# Minibinder variants against a DUF3263 domain-containing protein

A tyrosine, with its broad ring and hydrogen-bonding hydroxyl, stood out on a helix of the target, a DUF3263 domain-containing protein from Actinomycetota. The site also held two tryptophans and many arginines. All structures and binding outcomes described here were computed, and none was measured in an assay.

Target sequence, possibly one domain of the protein: MDDLTERQLEILEFERQWWRYAGAKAVEIERQLEMTPVAYYRALNAVIDLPAAMEHDPTLVRRLQRARTLRRRRRSGRAFRIAEA

Starting minibinder of 70 residues: SEEELIEAVRENIEHLKVLKRILRRMLRSGRSSEREVEDIIEGIAITKETIKDLVKAAKVERRRKRREGQ

Modelled complex:
């Protein structure tokens, strides 16, 4: 199991702590990480699939993975509801 | 504290608005790839789940304070 890169750790740590402080997340992503929101979420989604990320912060990673699972269920239900309308 | 959790809820709601605005711009312009659109949609899902968890935590903290209050 490989360790997280320095950049991957920065992204994961930012997601872990930012919700505890006031501030515009998108602005802080660009200011602190020098990433667009698109690039941030692309990297974050990739990082939470890494075994090293689960080892580092299992509570956060499990929560983020759950959000993806719930999104997949909503997409299926949404497509069904749209077709019935 | 409850106050900190409520503020975090407020900030996450504002972030959700920002992400939705970005998504609307991406779809209107047509210049973004499907991957880029999906990445923002995923961020929206994450933010919604975070809001739900913070609201639950704020309710739990409120109940604790009532029991511990004088």
């Amino acid at each position: 199991m490989d360790d997280l890169t320095e950049r991957q750790l920065e992204i994961l740590e930012f997601e872990r702590q930012w919700w505890r402080y006031a501030g515009a997340k998108a602005v802080e992503i660009e200011r602190q990480l020098e990433m667009t929101p698109v690039a941030y979420y692309r990297a974050l989604n990739a990082v939470i699939d890494l075994p090293a990320a689960m080892e580092h912060d299992p509570t956060l990673v499990r929560r983020l993975q759950r959000a993806r699972t719930l999104r997949r269920r909503r997409r299926s239900g949404r497509a069904f509801r749209i077709a019935e309308a | 504290s409850e106050e900190e959790l409520i503020e975090a809820v407020r900030e996450n709601i504002e972030h959700l608005k920002v992400l939705k605005r970005i998504l609307r711009r991406m779809l209107r312009s047509g210049r973004s790839s499907e991957r880029e659109v999906e990445d923002i949609i995923e961020g929206i899902a994450i933010t919604k789940e975070t809001i739900k968890d913070l609201v639950k935590a704020a309710k739990v903290e409120r109940r604790r304070k009532r029991r511990e209050g004088q």

Each step applied one or two mutations to the best binder so far, called the incumbent, and was compared with it.

Step 1. Ile41Arg, in the binder's second helix, made predicted binding stronger and was carried forward. The starting design could not be placed reliably on the target, whereas the variant settled with its new arginine against target Arg71. Two positive charges lying close together did not explain the gain.

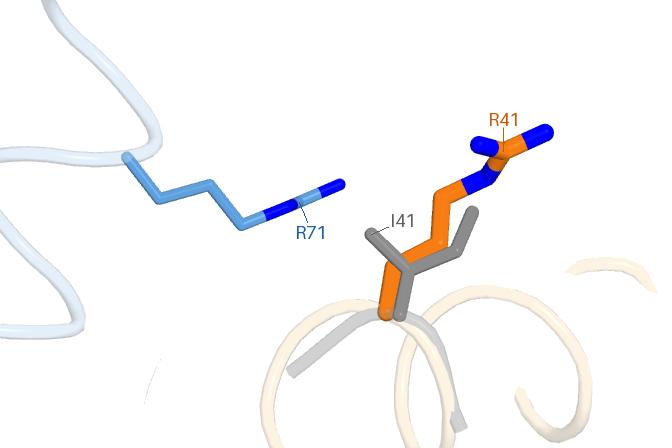
Ile41Arg beside target Arg71, with the old side chain gray, the new one orange and target residues blue. Each close-up shows one of several predicted models, with close polar atoms joined by dashes; the description keeps to bonds found in a majority of the models.

Step 2. Arg35Gln, in the second helix, was predicted to be harmful and was dropped. The binder's arginine had rested against target Arg42 despite their like charges, while glutamine hardly reached it. The lost packing may have outweighed any relief from repulsion.

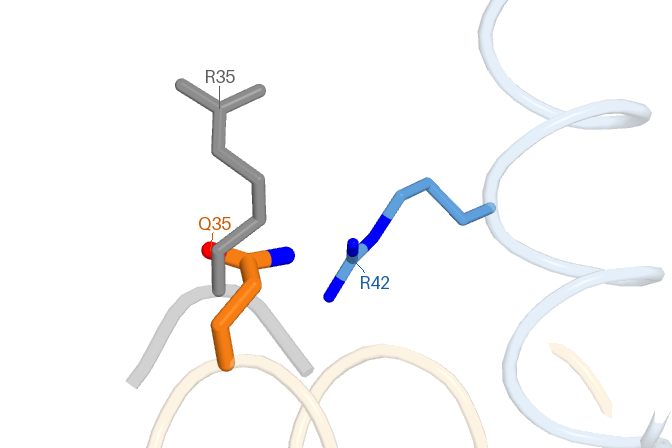
Arg35Gln beside target Arg42.

Step 3. Ile40Glu and Gly43Leu, both in the second helix, came out behind in the prediction. Binder Ile40 had packed against target Pro37 and Val38, and binder Gly43 had grazed target Tyr41. The variant had no dependable placement. Either a charge facing a nonpolar patch or added bulk near the tyrosine could have been responsible.

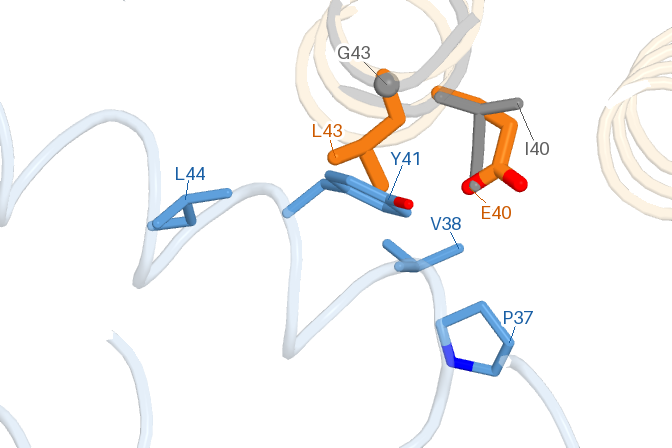
Ile40Glu and Gly43Leu laid onto the incumbent's pose, with target Pro37, Val38, Tyr41 and Leu44.

Step 4. With His15Phe, in the first helix, predicted affinity was far lower. The histidine had lain against target Lys25 and Ala26 and formed a hydrogen bond with target Tyr41. Phenylalanine lacked the ring nitrogens for that bond, a plausible cause, although the variant's position on the target was uncertain.

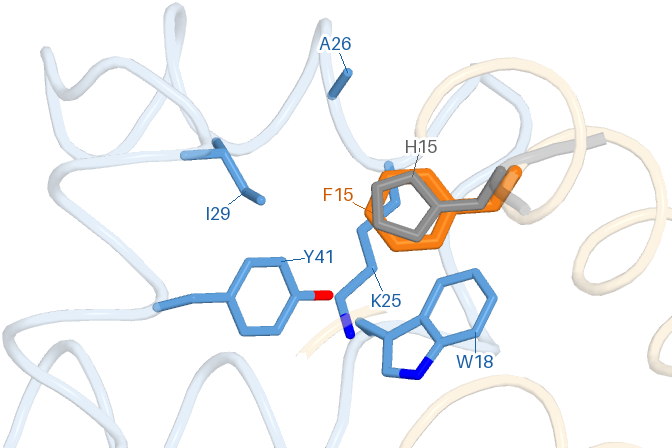
His15Phe among target Trp18, Lys25, Ala26, Ile29 and Tyr41.

Step 5. Gly43Ser was expected to reduce affinity greatly. The binder's glycine had made only light contact with target Tyr41, and with serine no reliable complex emerged. This suggested that the second helix passed too close to the target to accommodate even a small side chain.

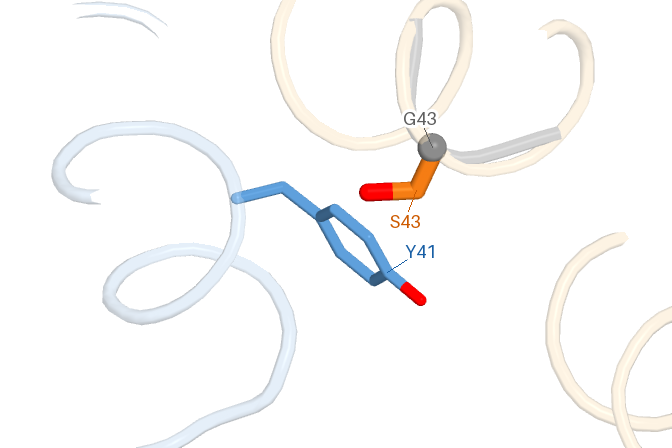
Gly43Ser laid onto the incumbent's pose, beside target Tyr41.

Step 6. His15Glu left predicted binding much weaker. The variant could not be positioned with confidence, so its contacts were unknown. Glutamate could in principle accept a hydrogen bond from target Tyr41, but it probably substituted poorly for the ring that had fitted against target Lys25 and Ala26.

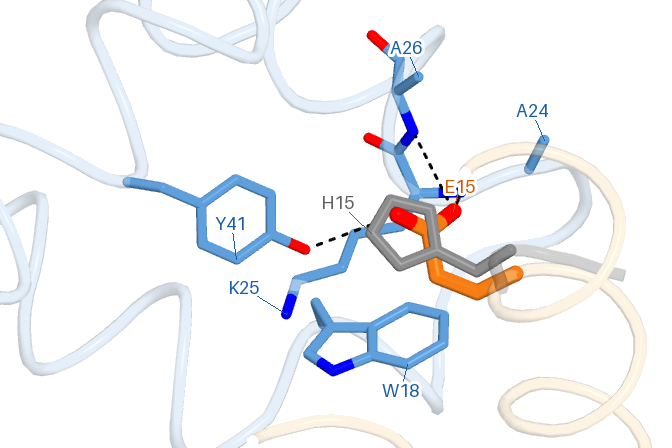
His15Glu with target Trp18, Ala24, Lys25, Ala26 and Tyr41.

Step 7. Gly43Met came out far behind in the prediction. A long, flexible side chain replaced the glycine next to target Tyr41, and again there was no trustworthy placement. Since polar serine and nonpolar methionine fared alike, lack of room seemed a likelier cause than polarity.

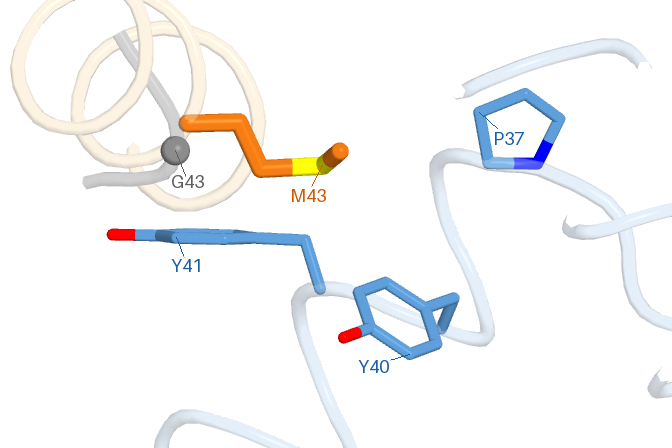
Gly43Met near target Pro37, Tyr40 and Tyr41.

Step 8. His15Phe together with Glu42Asp, in the second helix, lowered predicted affinity. The phenylalanine touched target Trp18, Lys25, Ala26 and Tyr41 but lacked histidine's hydrogen bond. The aspartate kept glutamate's salt bridges to target Arg71 and Arg72, and both it and binder Asp39 gained hydrogen bonds to target Asn45. The setback was smaller than with His15Phe alone, suggesting that Glu42Asp partly compensated.

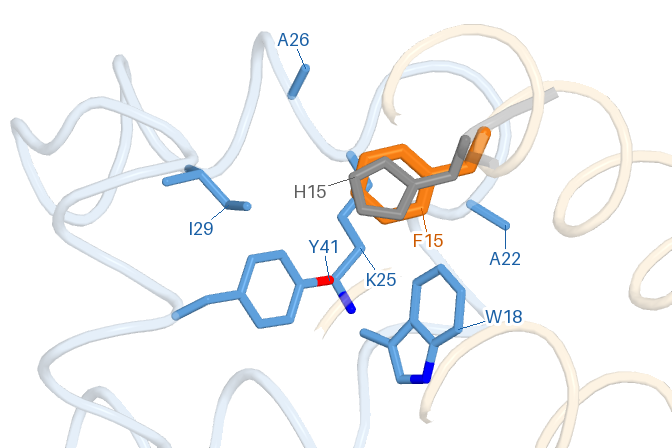
His15Phe with target Trp18, Ala22, Lys25, Ala26, Ile29 and Tyr41.

Step 9. Glu49Ser, in the second helix, was predicted to be harmless, with no clear gain, so the incumbent stayed. The glutamate had contacted target Ala67 and formed a salt bridge with target Arg74, whereas serine only brushed the alanine. That salt bridge apparently contributed little, as is common for charge pairs exposed to water.

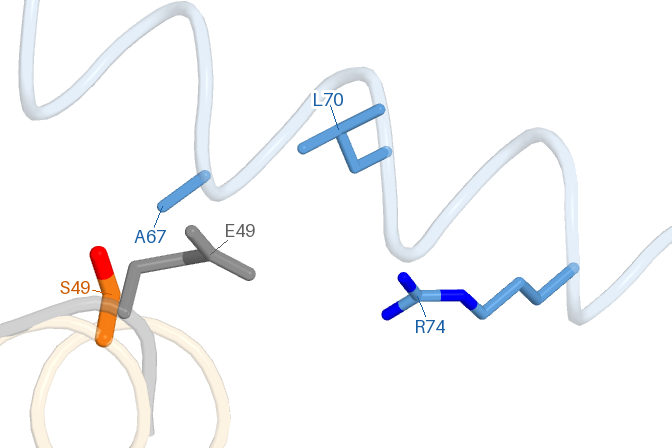
Glu49Ser near target Ala67, Leu70 and Arg74.

Step 10. Glu42Asp with Glu49Met was expected to enhance affinity, and both entered the incumbent. The shorter acid hydrogen-bonded to target Asn45 while still touching Arg68 and pairing with Arg71 and Arg72. Methionine gave up the salt bridge to target Arg74 but lay along target Arg63 as well as Ala67. Binder Asp39 also gained packing on target Tyr41 and a hydrogen bond to Asn45. Step 8 hinted at a benefit from the aspartate, but the methionine's share was unresolved.

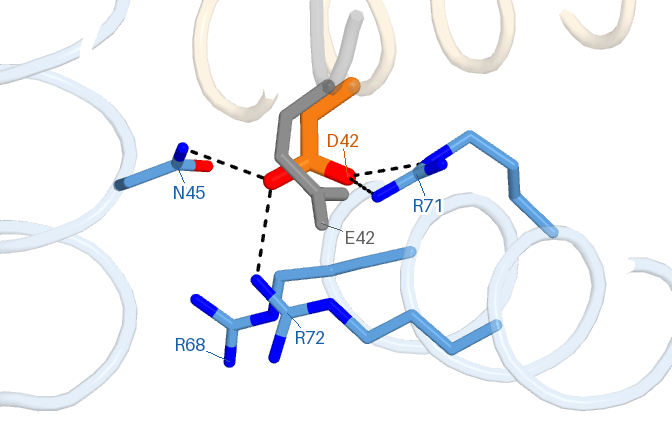
Glu42Asp with target Asn45, Arg68, Arg71 and Arg72.

Step 11. Glu38Asn and Asp39Asn, neighbours in the second helix, left predicted affinity about unchanged and were not kept. Binder position 38 lost its salt bridges to target Arg71 and Arg75. Position 39 lost its salt bridge to target Arg42 and its contact with Tyr41, but still hydrogen-bonded to Asn45. Binder Asp42 also lost its pairing with target Arg72. Either these charge pairs mattered little or the mutations offset each other.

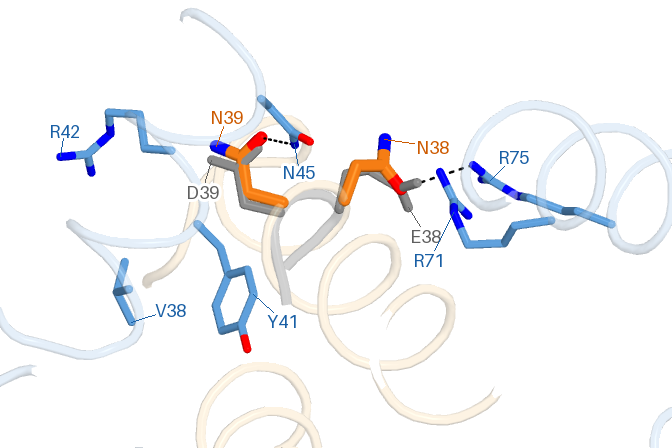
Glu38Asn and Asp39Asn with target Val38, Tyr41, Arg42, Asn45, Arg71 and Arg75.

Step 12. Asp42Pro was predicted to be very harmful. Proline still touched target Asn45, but the hydrogen bond to it vanished, along with the contact with target Arg68 and the salt bridges to Arg71 and Arg72. Binder Asp39 lost its hold on target Tyr41 and Asn45. Lacking a backbone amide hydrogen, proline may also have distorted the helix.

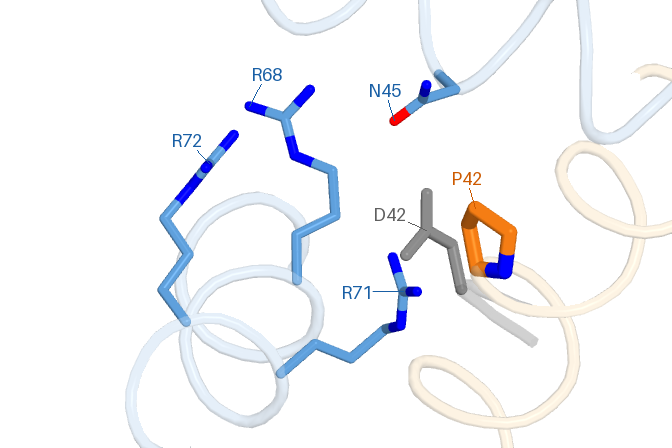
Asp42Pro with target Asn45, Arg68, Arg71 and Arg72.

Step 13. With His15Glu and Asp39Trp, predicted binding was weaker. The glutamate hydrogen-bonded to target Tyr41 and the Ala26 backbone, but no longer packed against that alanine. The tryptophan covered target Tyr41, Arg42 and Asn45 without aspartate's salt bridge or hydrogen bond. Either exchange could have caused the decline.

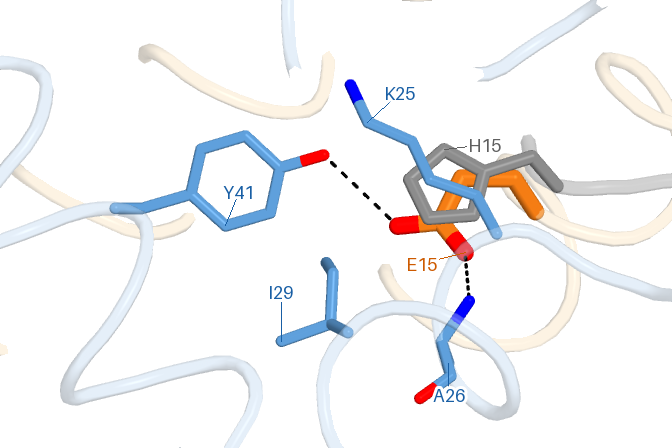
His15Glu with target Lys25, Ala26, Ile29 and Tyr41.

Step 14. Asp39Arg came out behind in the prediction. The arginine leaned on target Tyr41, Arg42 and Asn45, but forfeited aspartate's polar bonds and brought a positive charge near target Arg72. Binder Asp42 also lost its hydrogen bond to target Asn45. Repulsion and the disrupted bonding around that asparagine were both plausible causes.

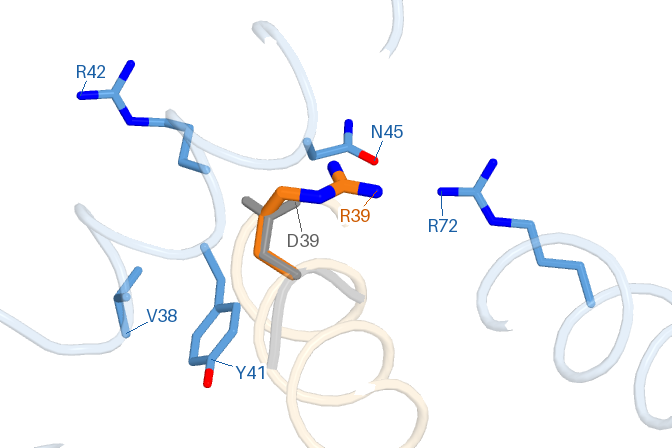
Asp39Arg among target Val38, Tyr41, Arg42, Asn45 and Arg72.

Step 15. Ser33Arg, in the binder's loop, and Ile40Ala were together expected to reduce affinity. The serine had only skimmed target Arg42, while the isoleucine had sat against target Val38. Neither replacement kept a steady contact, and binder Asp39 no longer packed against target Tyr41. Lost nonpolar packing would have fitted step 3 too, although Ile40 was never mutated alone.

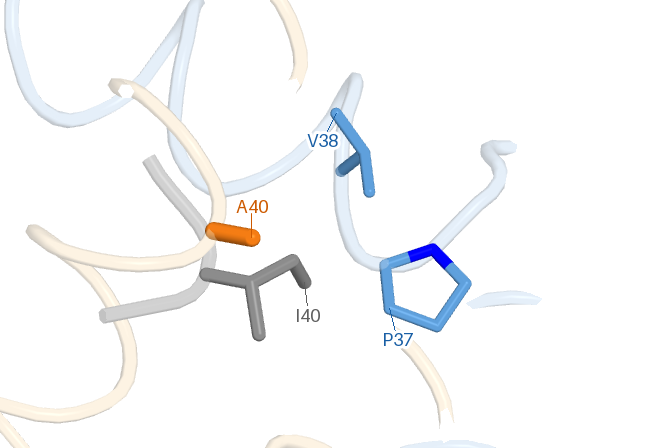
Ile40Ala beside target Pro37 and Val38.

Step 16. Glu38Arg with Ala45Val, both in the second helix, gave lower predicted affinity. Reversing the charge removed the salt bridges to target Arg71 and Arg75. Valine kept alanine's contact with target Arg71 and added Ala67. Those bridges had been lost without net cost in step 11, so the added positive charge or valine's poorer fit to a helix may have mattered more.

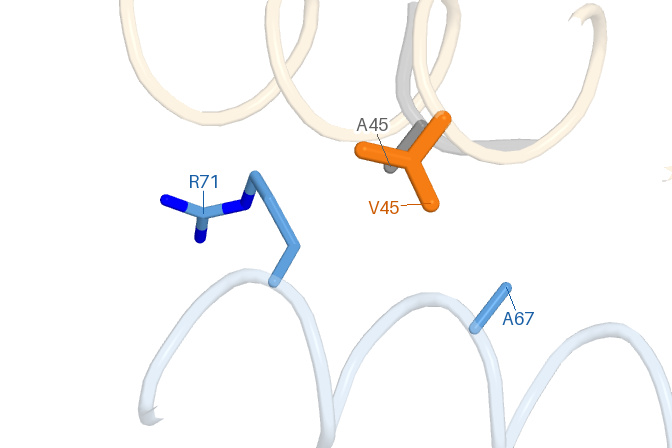
Ala45Val beside target Ala67 and Arg71.

Step 17. Glu11Ser, in the first helix, and Asp39Asn made predicted binding much stronger, and both were carried forward. The glutamate had rested on target Trp18, whereas serine nestled against the target loop at Ala22 and Gly23 and hydrogen-bonded to the Gly23 backbone. The asparagine kept the contact with target Arg42 and the hydrogen bond to Asn45, without the salt bridge. Binder Ala8 now met target Arg20, and binder Thr50 and Leu54 met target Trp19, while binder Asn12 and Met26 left target Trp18 and Val38, respectively. The smaller serine may have let the binder approach the loop, but neither mutation was tested alone.

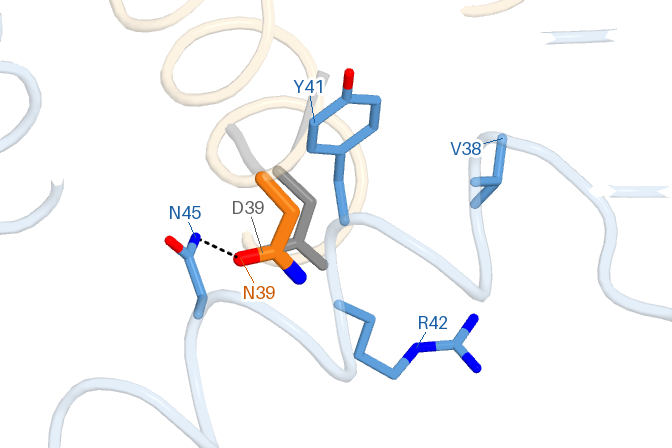
Asp39Asn with target Val38, Tyr41, Arg42 and Asn45.

Step 18. Arg41Pro was predicted to be harmful. Proline preserved the contact with target Arg71 and removed a positive charge near target Arg71 and Arg75, so the contacts did not account for the result. Strain from a proline in mid-helix was a reasonable inference.

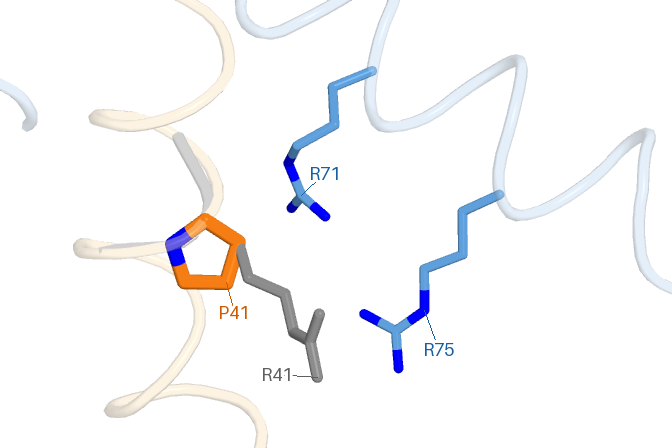
Arg41Pro beside target Arg71 and Arg75.

Step 19. After Asn39Gln, predicted affinity was far lower. Like asparagine, glutamine touched target Arg42 and hydrogen-bonded to Asn45. Farther away, binder Ala8 parted from target Arg20 and binder Thr50 from target Trp19, while binder Met26 returned to target Val38. The extra methylene may have shifted the binder away from the target loop.

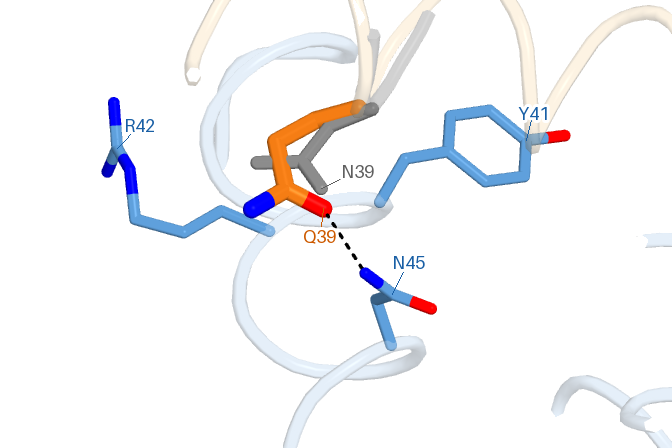
Asn39Gln with target Tyr41, Arg42 and Asn45.

The best design overall was the incumbent from step 17, carrying Glu11Ser, Asp39Asn, Ile41Arg, Glu42Asp and Glu49Met. It came out far ahead of the start in the prediction, with a confidently modelled interface.

Final sequence: SEEELIEAVRSNIEHLKVLKRILRRMLRSGRSSEREVENIRDGIAITKMTIKDLVKAAKVERRRKRREGQ

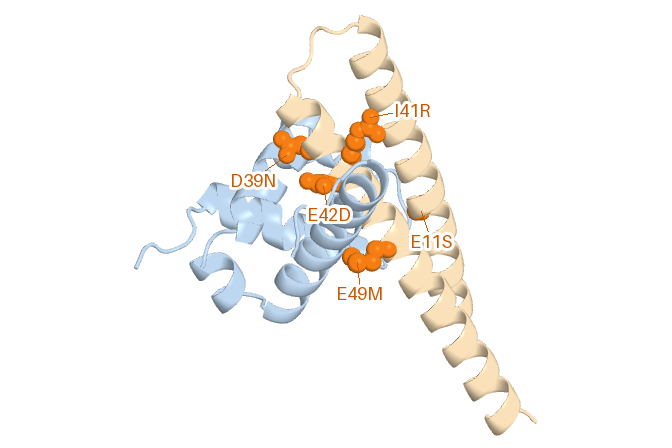
The whole final complex, with the target pale blue, the binder pale orange and side chains that differ from the start as orange spheres.

Around target Tyr41, the predictions favored histidine at binder position 15, offering both a ring and a hydrogen bond, and glycine at 43. At target Asn45 they favored short hydrogen-bonding side chains: binder Asn39, and binder Asp42, which also paired with target Arg71 and Arg72. The preferred design also placed a small polar serine at 11 against the target loop, nonpolar isoleucine at 40 against target Val38, and methionine at 49 along target Arg63 and Ala67, though support for these three came from paired mutations. Binder arginines at 35 and 41 were favored despite the target's positive charge, and the salt bridge from position 49 seemed dispensable, so charge matching alone was a poor guide. The predictions argued against adding a side chain at binder position 43, phenylalanine or glutamate at 15, longer side chains at 39, and proline in the middle of the second helix.